Mutating a minibinder against a Holothuria leucospilota protein

The starting design was a 63-residue minibinder that rested its second and third helices against a largely loop-built surface of its target, C3 and PZP-like alpha-2-macroglobulin domain-containing protein 8 from Holothuria leucospilota. All structures and outcomes were computed predictions, untested by experiment.

Target sequence: MECDTDTSYYYRYLKHPVGVSHIEFEVKANNDVHIALSPSENSSDLYEIVIGGWKNTKSFIRRCQQCTNLATLATHLYLSANAFRWFWINFDSNGTIAVGRNNESTAFMNWTDPDPLEVQYLGYSTGFGSIGKFRFFGLGKQSRYLPPITCRDRIFEAA

Starting binder sequence: KKISPKKLKKMLEEAVKNGADEEDLRKIFRSEAKKAKSPEEYYILLKAFMKFMEKVYEELEKQ

Predicted structure:
Amino acid sequence: MECDTDTSYYYRYLKHPVGVSHIEFEVKANNDVHIALSPSENSSDLYEIVIGGWKNTKSFIRRCQQCTNLATLATHLYLSANAFRWFWINFDSNGTIAVGRNNESTAFMNWTDPDPLEVQYLGYSTGFGSIGKFRFFGLGKQSRYLPPITCRDRIFEAA
Amino acid sequence: KKISPKKLKKMLEEAVKNGADEEDLRKIFRSEAKKAKSPEEYYILLKAFMKFMEKVYEELEKQ
């Protein structure tokens, strides 16, 4: 699924099956790739995962949009405006969020929520003037072994 | 009682003058965001906050 962002700060949401456990995606962006794992399209409680914040130098996990950083890691040049970079996100039954890169089985960033949310939606956005092109794999009922579907076919799903 | 993006901007500007860090600015935003009574009001405040933070990032980049 290929999805574009503009310079707006709003999350665009995709419906997930109950219990988001594994997300794989590619993204092409200068900085500030923002992913939300949320129980609804309007929840004040959500997991915000920032890859390439602070001009593509740091990454974060937060427990609501633009809240306190609960995990922080130096991630110099993890994003590129000129090439797709591949990431995965796991959210396990213990409430642990783990974020990793292509071909790395060990997460570069993780955090465990002692009070886990029931995640039903995937949100995506870019911040701070960045525009991103995203390719989500395995969303809906398709696995990553199928061709990515474009987000454009999903723009009316949240209405 | 009404949300005000201009009030938020002034609060953030004063905080920066008083040495606020990124976390202090987020706390100010979250406190004001709690006053929003609808998603539309929330996004008005979010937009103001994110635009302010863009300027903060730009100023740090010049240093």

Helix 2 lay against target Trp54, Arg62 and Gln66 through Thr68, while helix 3 reached from target Tyr9 and Tyr10 across to target Phe128, Trp54 and Lys55. Every mutation was made in the binder, on the best design so far.

Arg26Lys altered a helix 2 arginine that hydrogen-bonded to and packed against target Gln66, near the like charge of target Arg62. It was predicted to make the binder less potent. No reliable pose emerged, but positive charge alone apparently could not replace arginine.

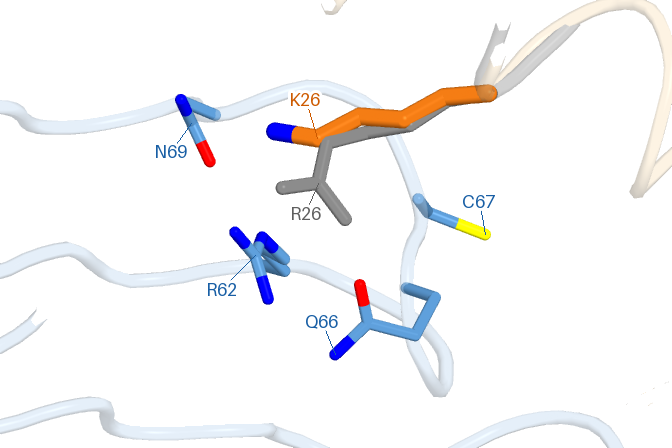
Arg26Lys overlaid on the earlier pose, with the old side chain gray, the new one orange, and target Arg62, Gln66, Cys67 and Asn69 blue. These views use one predicted model apiece and draw its polar contacts as dashes; the description keeps to bonds found in a majority of the models.

Glu23Arg reversed the charge of a residue hydrogen-bonded to target Thr68. In short, worse binding was expected. The binder could not be placed with confidence, perhaps because arginine cannot accept hydrogen bonds as glutamate does.

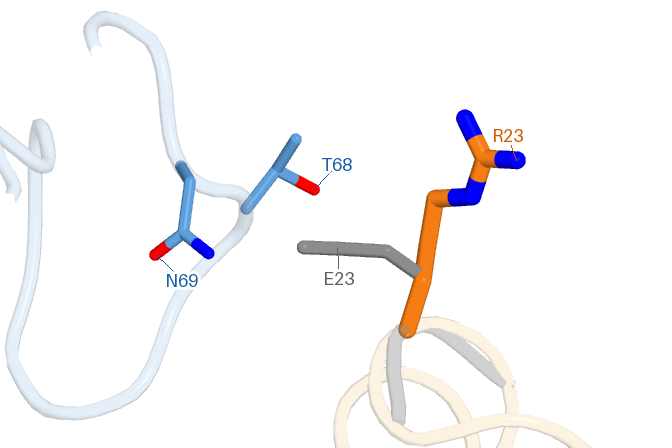
Glu23Arg overlaid on the earlier pose, by target Thr68 and Asn69.

Arg26Gln offered target Gln66 a neutral amide in place of arginine. It weakened the modelled interaction and left the pose uncertain. Any relief of repulsion from target Arg62 seemed insufficient compensation.

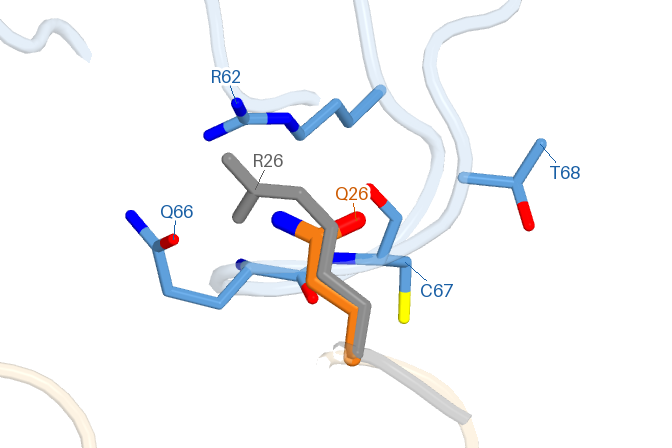
Arg26Gln on the earlier pose, near target Arg62 and Gln66.

Arg26Ala cut the same partner of target Gln66 down to a methyl group. Computed binding showed a loss relative to the start. No dependable pose was found, plausibly because alanine offered little packing surface.

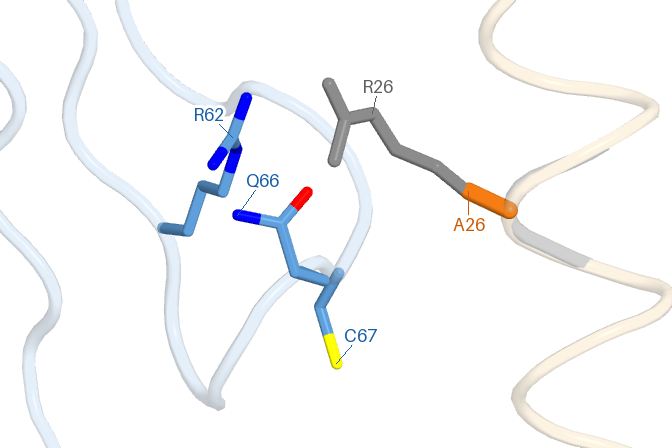
Arg26Ala on the earlier pose, with target Arg62, Gln66 and Cys67.

Phe29Gln replaced a helix 2 ring lying against target Gln66 with a polar side chain. The binder was predicted to be less potent. Its placement was unresolved, though the ring's broad face may have helped seat the helix.

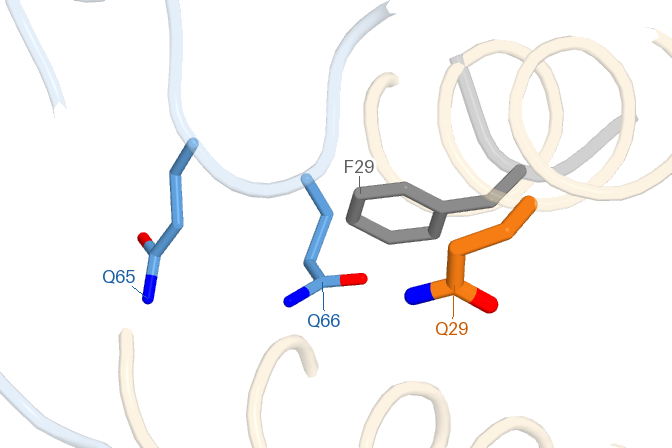
Phe29Gln beside target Gln65 and Gln66.

Glu22Leu+Arg26His+Tyr43Ile changed the glutamate that engaged target Trp54 and Arg62, the arginine on target Gln66, and the tyrosine against target Tyr10. The prediction was for worse binding. There was no trustworthy pose, and no single mutation could be blamed.

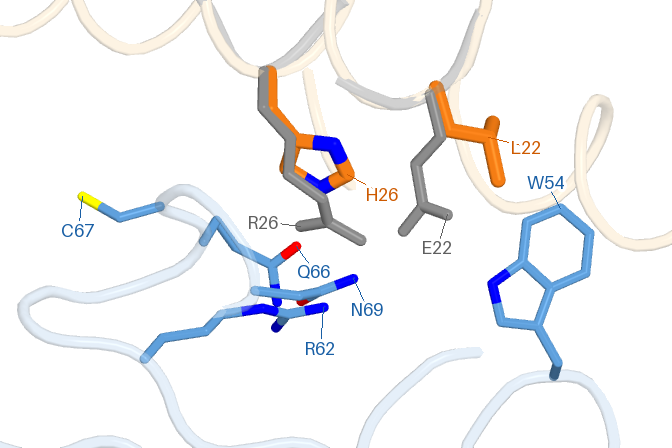
Arg26His and Glu22Leu on the earlier pose, near target Trp54, Arg62 and Gln66.

Arg26Phe exchanged the arginine hydrogen-bonded to target Gln66 for an aromatic ring. This weakened the computed interaction, and no clear pose resulted. A rigid ring may have fitted poorly in these polar surroundings.

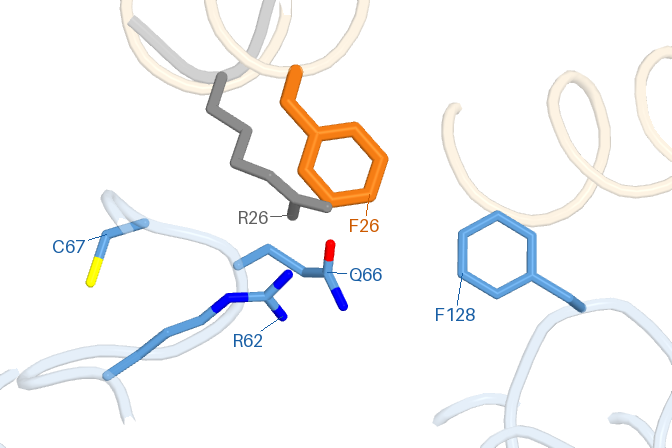
Arg26Phe with target Arg62, Gln66, Cys67 and Phe128.

Glu22Lys+Arg30Lys+Pro39Leu altered the salt-bridge partner of target Arg62, an arginine against target Cys67, and a proline without steady target contact. Predicted binding fell below that of the start. The pose was uncertain; repulsion between binder Lys22 and target Arg62 was a possible cause, but was not isolated.

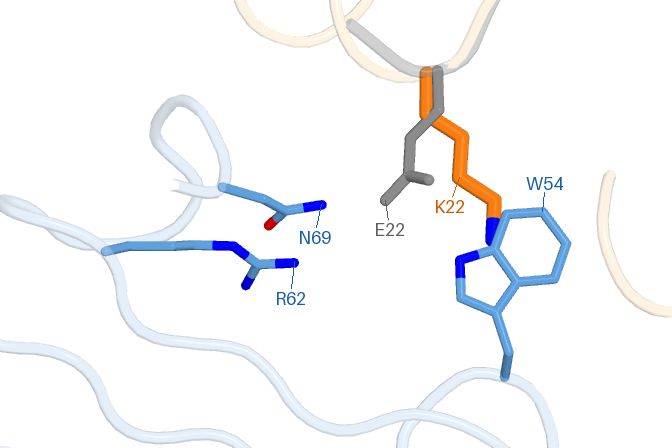
Glu22Lys on the earlier pose, by target Trp54, Arg62 and Asn69.

Arg26Glu+Arg30Val+Glu54Trp replaced residues touching target Gln66, Cys67 and Phe128, respectively. The combination was expected to make the binder less potent. With no reliable structure, the loss remained unexplained.

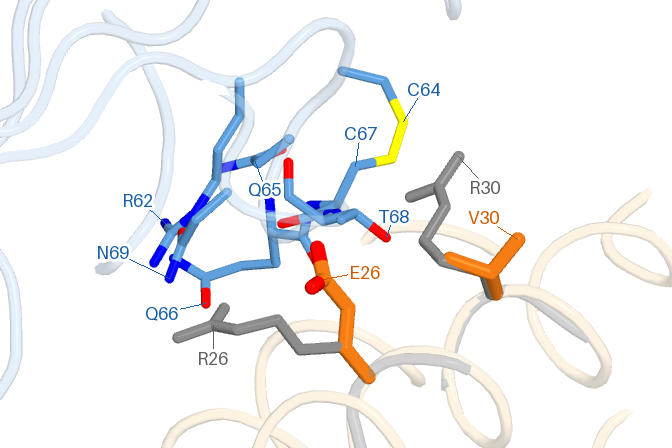
Arg26Glu and Arg30Val on the earlier pose, along target Arg62 and Cys64 through Asn69.

Arg26Asp put a short acid where arginine had met target Gln66. Again, the prediction was worse binding, without a settled pose. Aspartate might have attracted target Arg62, but charge complementarity alone seemed inadequate.

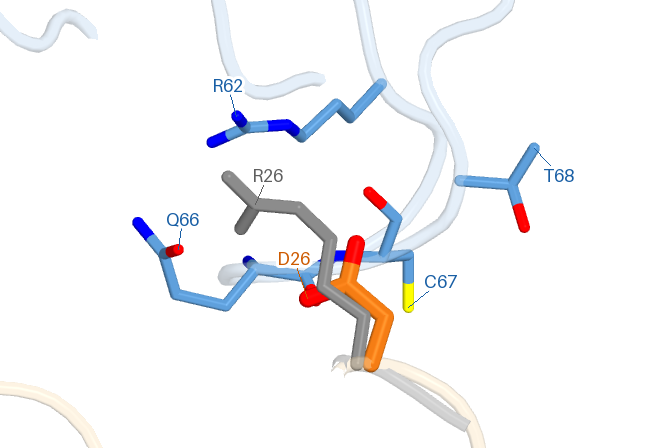
Arg26Asp on the earlier pose, near target Arg62 and Gln66.

Arg30Gln placed a neutral amide where arginine had packed against target Cys67. It strengthened the modelled interaction, giving a new best design so far. Binder Gln30 kept that packing and hydrogen-bonded to the backbone and side chain of target Thr68. Binder Arg26 and Lys27 also settled against that threonine, and binder Lys47 against target Tyr9. An amide, able both to donate and to accept hydrogen bonds, probably suited this loop's exposed polar groups.

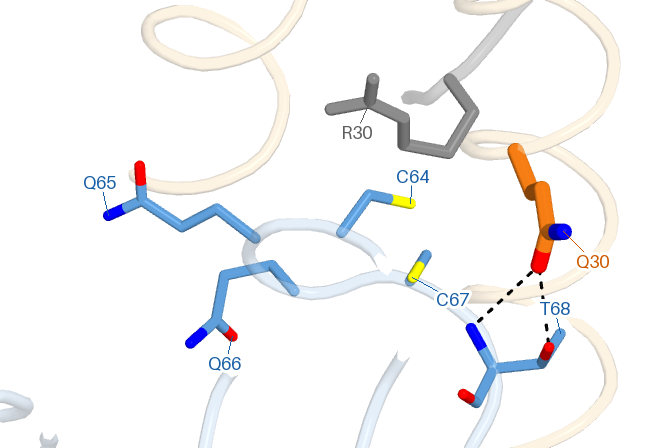
Arg30Gln beside target Cys64 through Thr68.

On that background, Glu22Asp+Met50Glu+Glu54Ile changed a glutamate hydrogen-bonded to target Trp54, a methionine against target Tyr9 and Phe128, and a glutamate that only grazed target Phe128. Computed binding showed a large gain, and all three mutations were carried forward.

Binder Asp22 packed against target Trp54 and formed a salt bridge with target Lys58. Binder Glu50 retained the aromatic contacts and added a hydrogen bond to the backbone of target Phe128, while binder Ile54 covered target Phe128 and Gly129. Among other shifts, binder Arg26 moved away from target Arg62 and lost its hydrogen bond to target Gln66. A backbone anchor beside nonpolar packing plausibly helped, although this design alone could not apportion the credit.

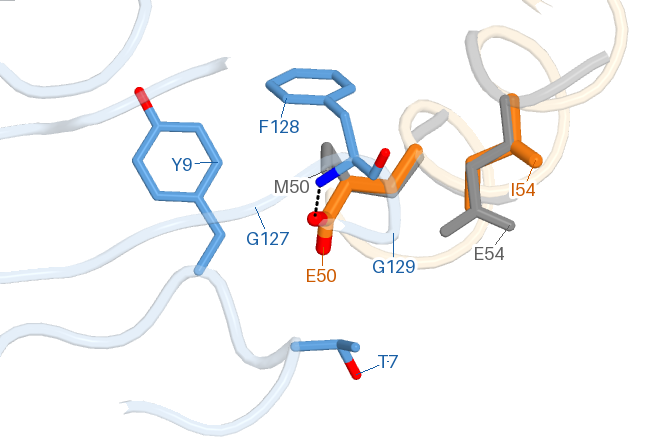
Met50Glu and Glu54Ile near target Tyr9, Phe128 and Gly129, with the old binder overlaid on the new pose.

Met53Val shortened a helix 3 side chain touching target Trp54 and Phe128. The binder was predicted to be about equally potent, and methionine was retained. Valine still reached both rings, although binder Leu60 lost contact with target Trp54, so a smaller hydrophobic residue seemed sufficient.

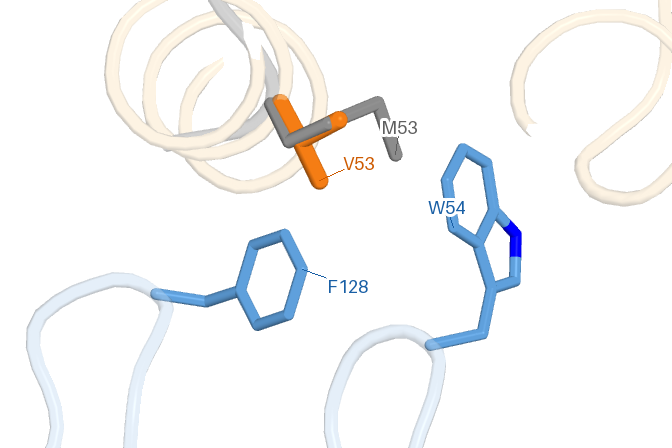
Met53Val with target Trp54 and Phe128.

Leu12Gly removed a helix 1 side chain that had no steady contact with the target. The prediction was better binding, and the mutation joined the best design so far. Glycine made no steady contact either, so the interface did not explain the gain.

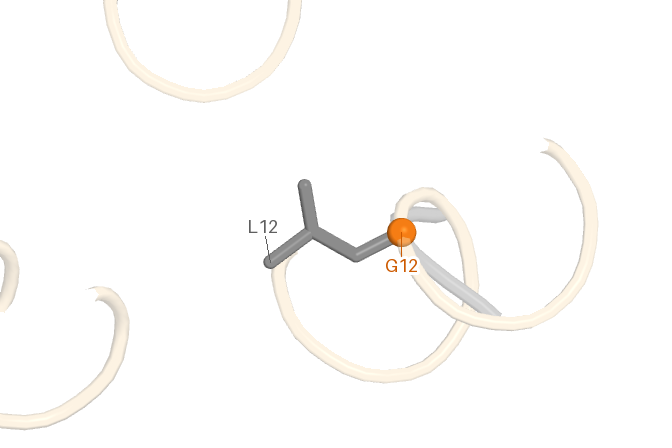
Leu12Gly, with no target residue near enough to be drawn.

Glu50Met restored methionine where glutamate packed against target Tyr9 and Phe128 and bonded to the latter's backbone. It greatly weakened the predicted interaction and was discarded. Methionine touched both rings but lost the hydrogen bond, and binder Arg26 again approached target Arg62. This reversal isolated the value of binder Glu50, whose carboxylate probably anchored helix 3 to a backbone NH.

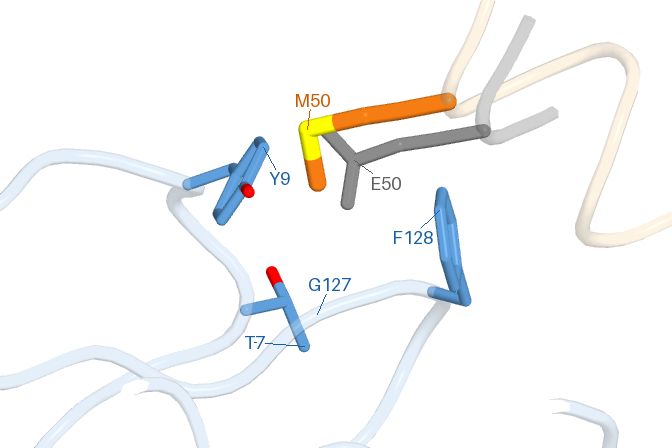
Glu50Met beside target Thr7, Tyr9, Gly127 and Phe128.

Arg26Lys was revisited, the arginine now lying along target Gln66 through Thr68 and bonding to the backbone of target Cys67. Modelled binding showed a large loss against the best design so far. Lysine bonded to target Asn69 instead and sat near target Arg62, while packing was lost at binder Asp22, Leu25 and Ile54. Charge repulsion and the missing backbone bond may have unsettled the wider interface, and arginine was kept.

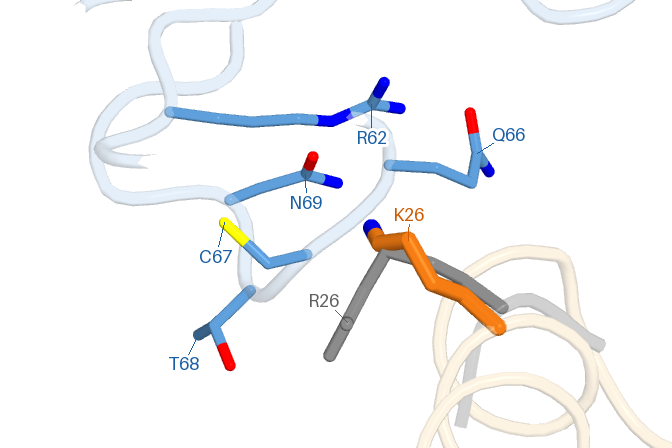
Arg26Lys with target Arg62 and Gln66 through Asn69.

Asp22Glu+Arg26Leu+Phe49Tyr changed the aspartate against target Trp54 and Lys58, the arginine along target Gln66 through Thr68, and a ring touching target Gln66 and Phe128. Together they were predicted to make the binder more potent, and were carried forward.

Binder Glu22 packed against target Trp54 and Phe60, formed a salt bridge with target Arg62 and hydrogen-bonded to target Asn69. Binder Leu26 kept contact with target Gln66, and binder Tyr49 with target Phe128. Leucine may have supplied uncharged packing while the longer acid reached the target arginine, but none of these mutations was examined alone.

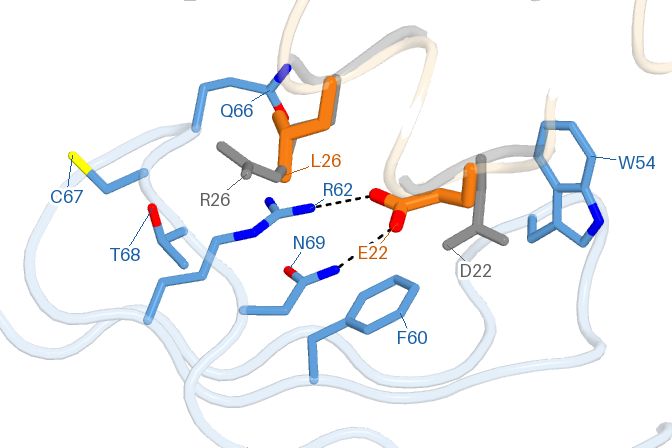
Asp22Glu and Arg26Leu near target Trp54, Phe60, Arg62, Gln66 and Asn69.

Glu50Ala truncated the glutamate that touched target Tyr9 and bonded to the backbone of target Phe128. Far worse binding was expected, and the mutation was dropped. No credible pose remained, consistent with alanine supplying neither the hydrogen bond nor comparable packing.

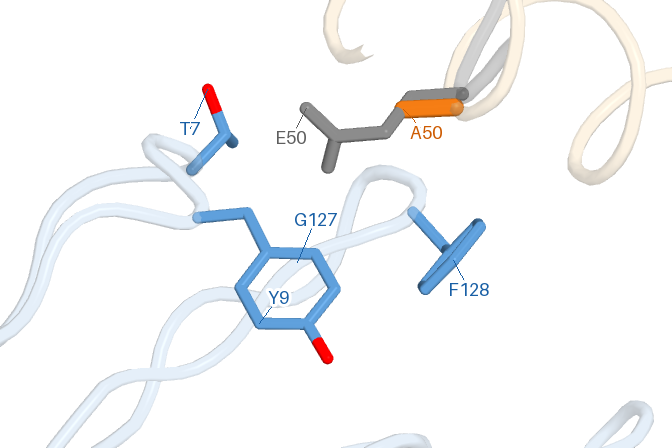
Glu50Ala on the earlier pose, by target Tyr9 and Phe128.

The best design overall carried Leu12Gly+Arg26Leu+Arg30Gln+Phe49Tyr+Met50Glu+Glu54Ile, with position 22 back at glutamate. It had a confidently modelled interface and was predicted to bind far better than the start.

Final binder sequence: KKISPKKLKKMGEEAVKNGADEEDLLKIFQSEAKKAKSPEEYYILLKAYEKFMIKVYEELEKQ

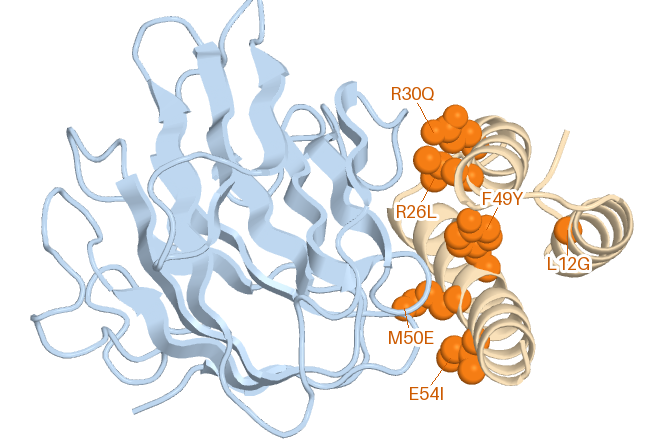
The final complex, with the target pale blue, the binder pale orange and side chains that differ from the start as orange spheres.

On helix 3, the predictions most clearly favored glutamate at binder position 50, bonded to the backbone of target Phe128. Around it, they favored nonpolar or aromatic side chains over the target's rings: binder Tyr43 and Leu46 on target Tyr10 and Tyr9, binder Tyr49 and Ile54 on target Phe128, and binder Met53 (or valine) and Tyr57 on target Trp54 and Phe128. On helix 2, they favored an acid at position 22 facing a basic target residue, Glu23 over arginine, Phe29 over glutamine, and glutamine at 30 to bond with the target loop backbone, at Gln66 in the final model. Glycine at binder position 12 was favored for no evident reason.

The predictions argued against methionine or alanine at binder position 50, and against replacing binder Arg26 on its own with lysine, glutamine, alanine, phenylalanine or aspartate. Leucine was favored there as part of a combination with binder Glu22 and Tyr49, suggesting that this position was best chosen together with its neighbors.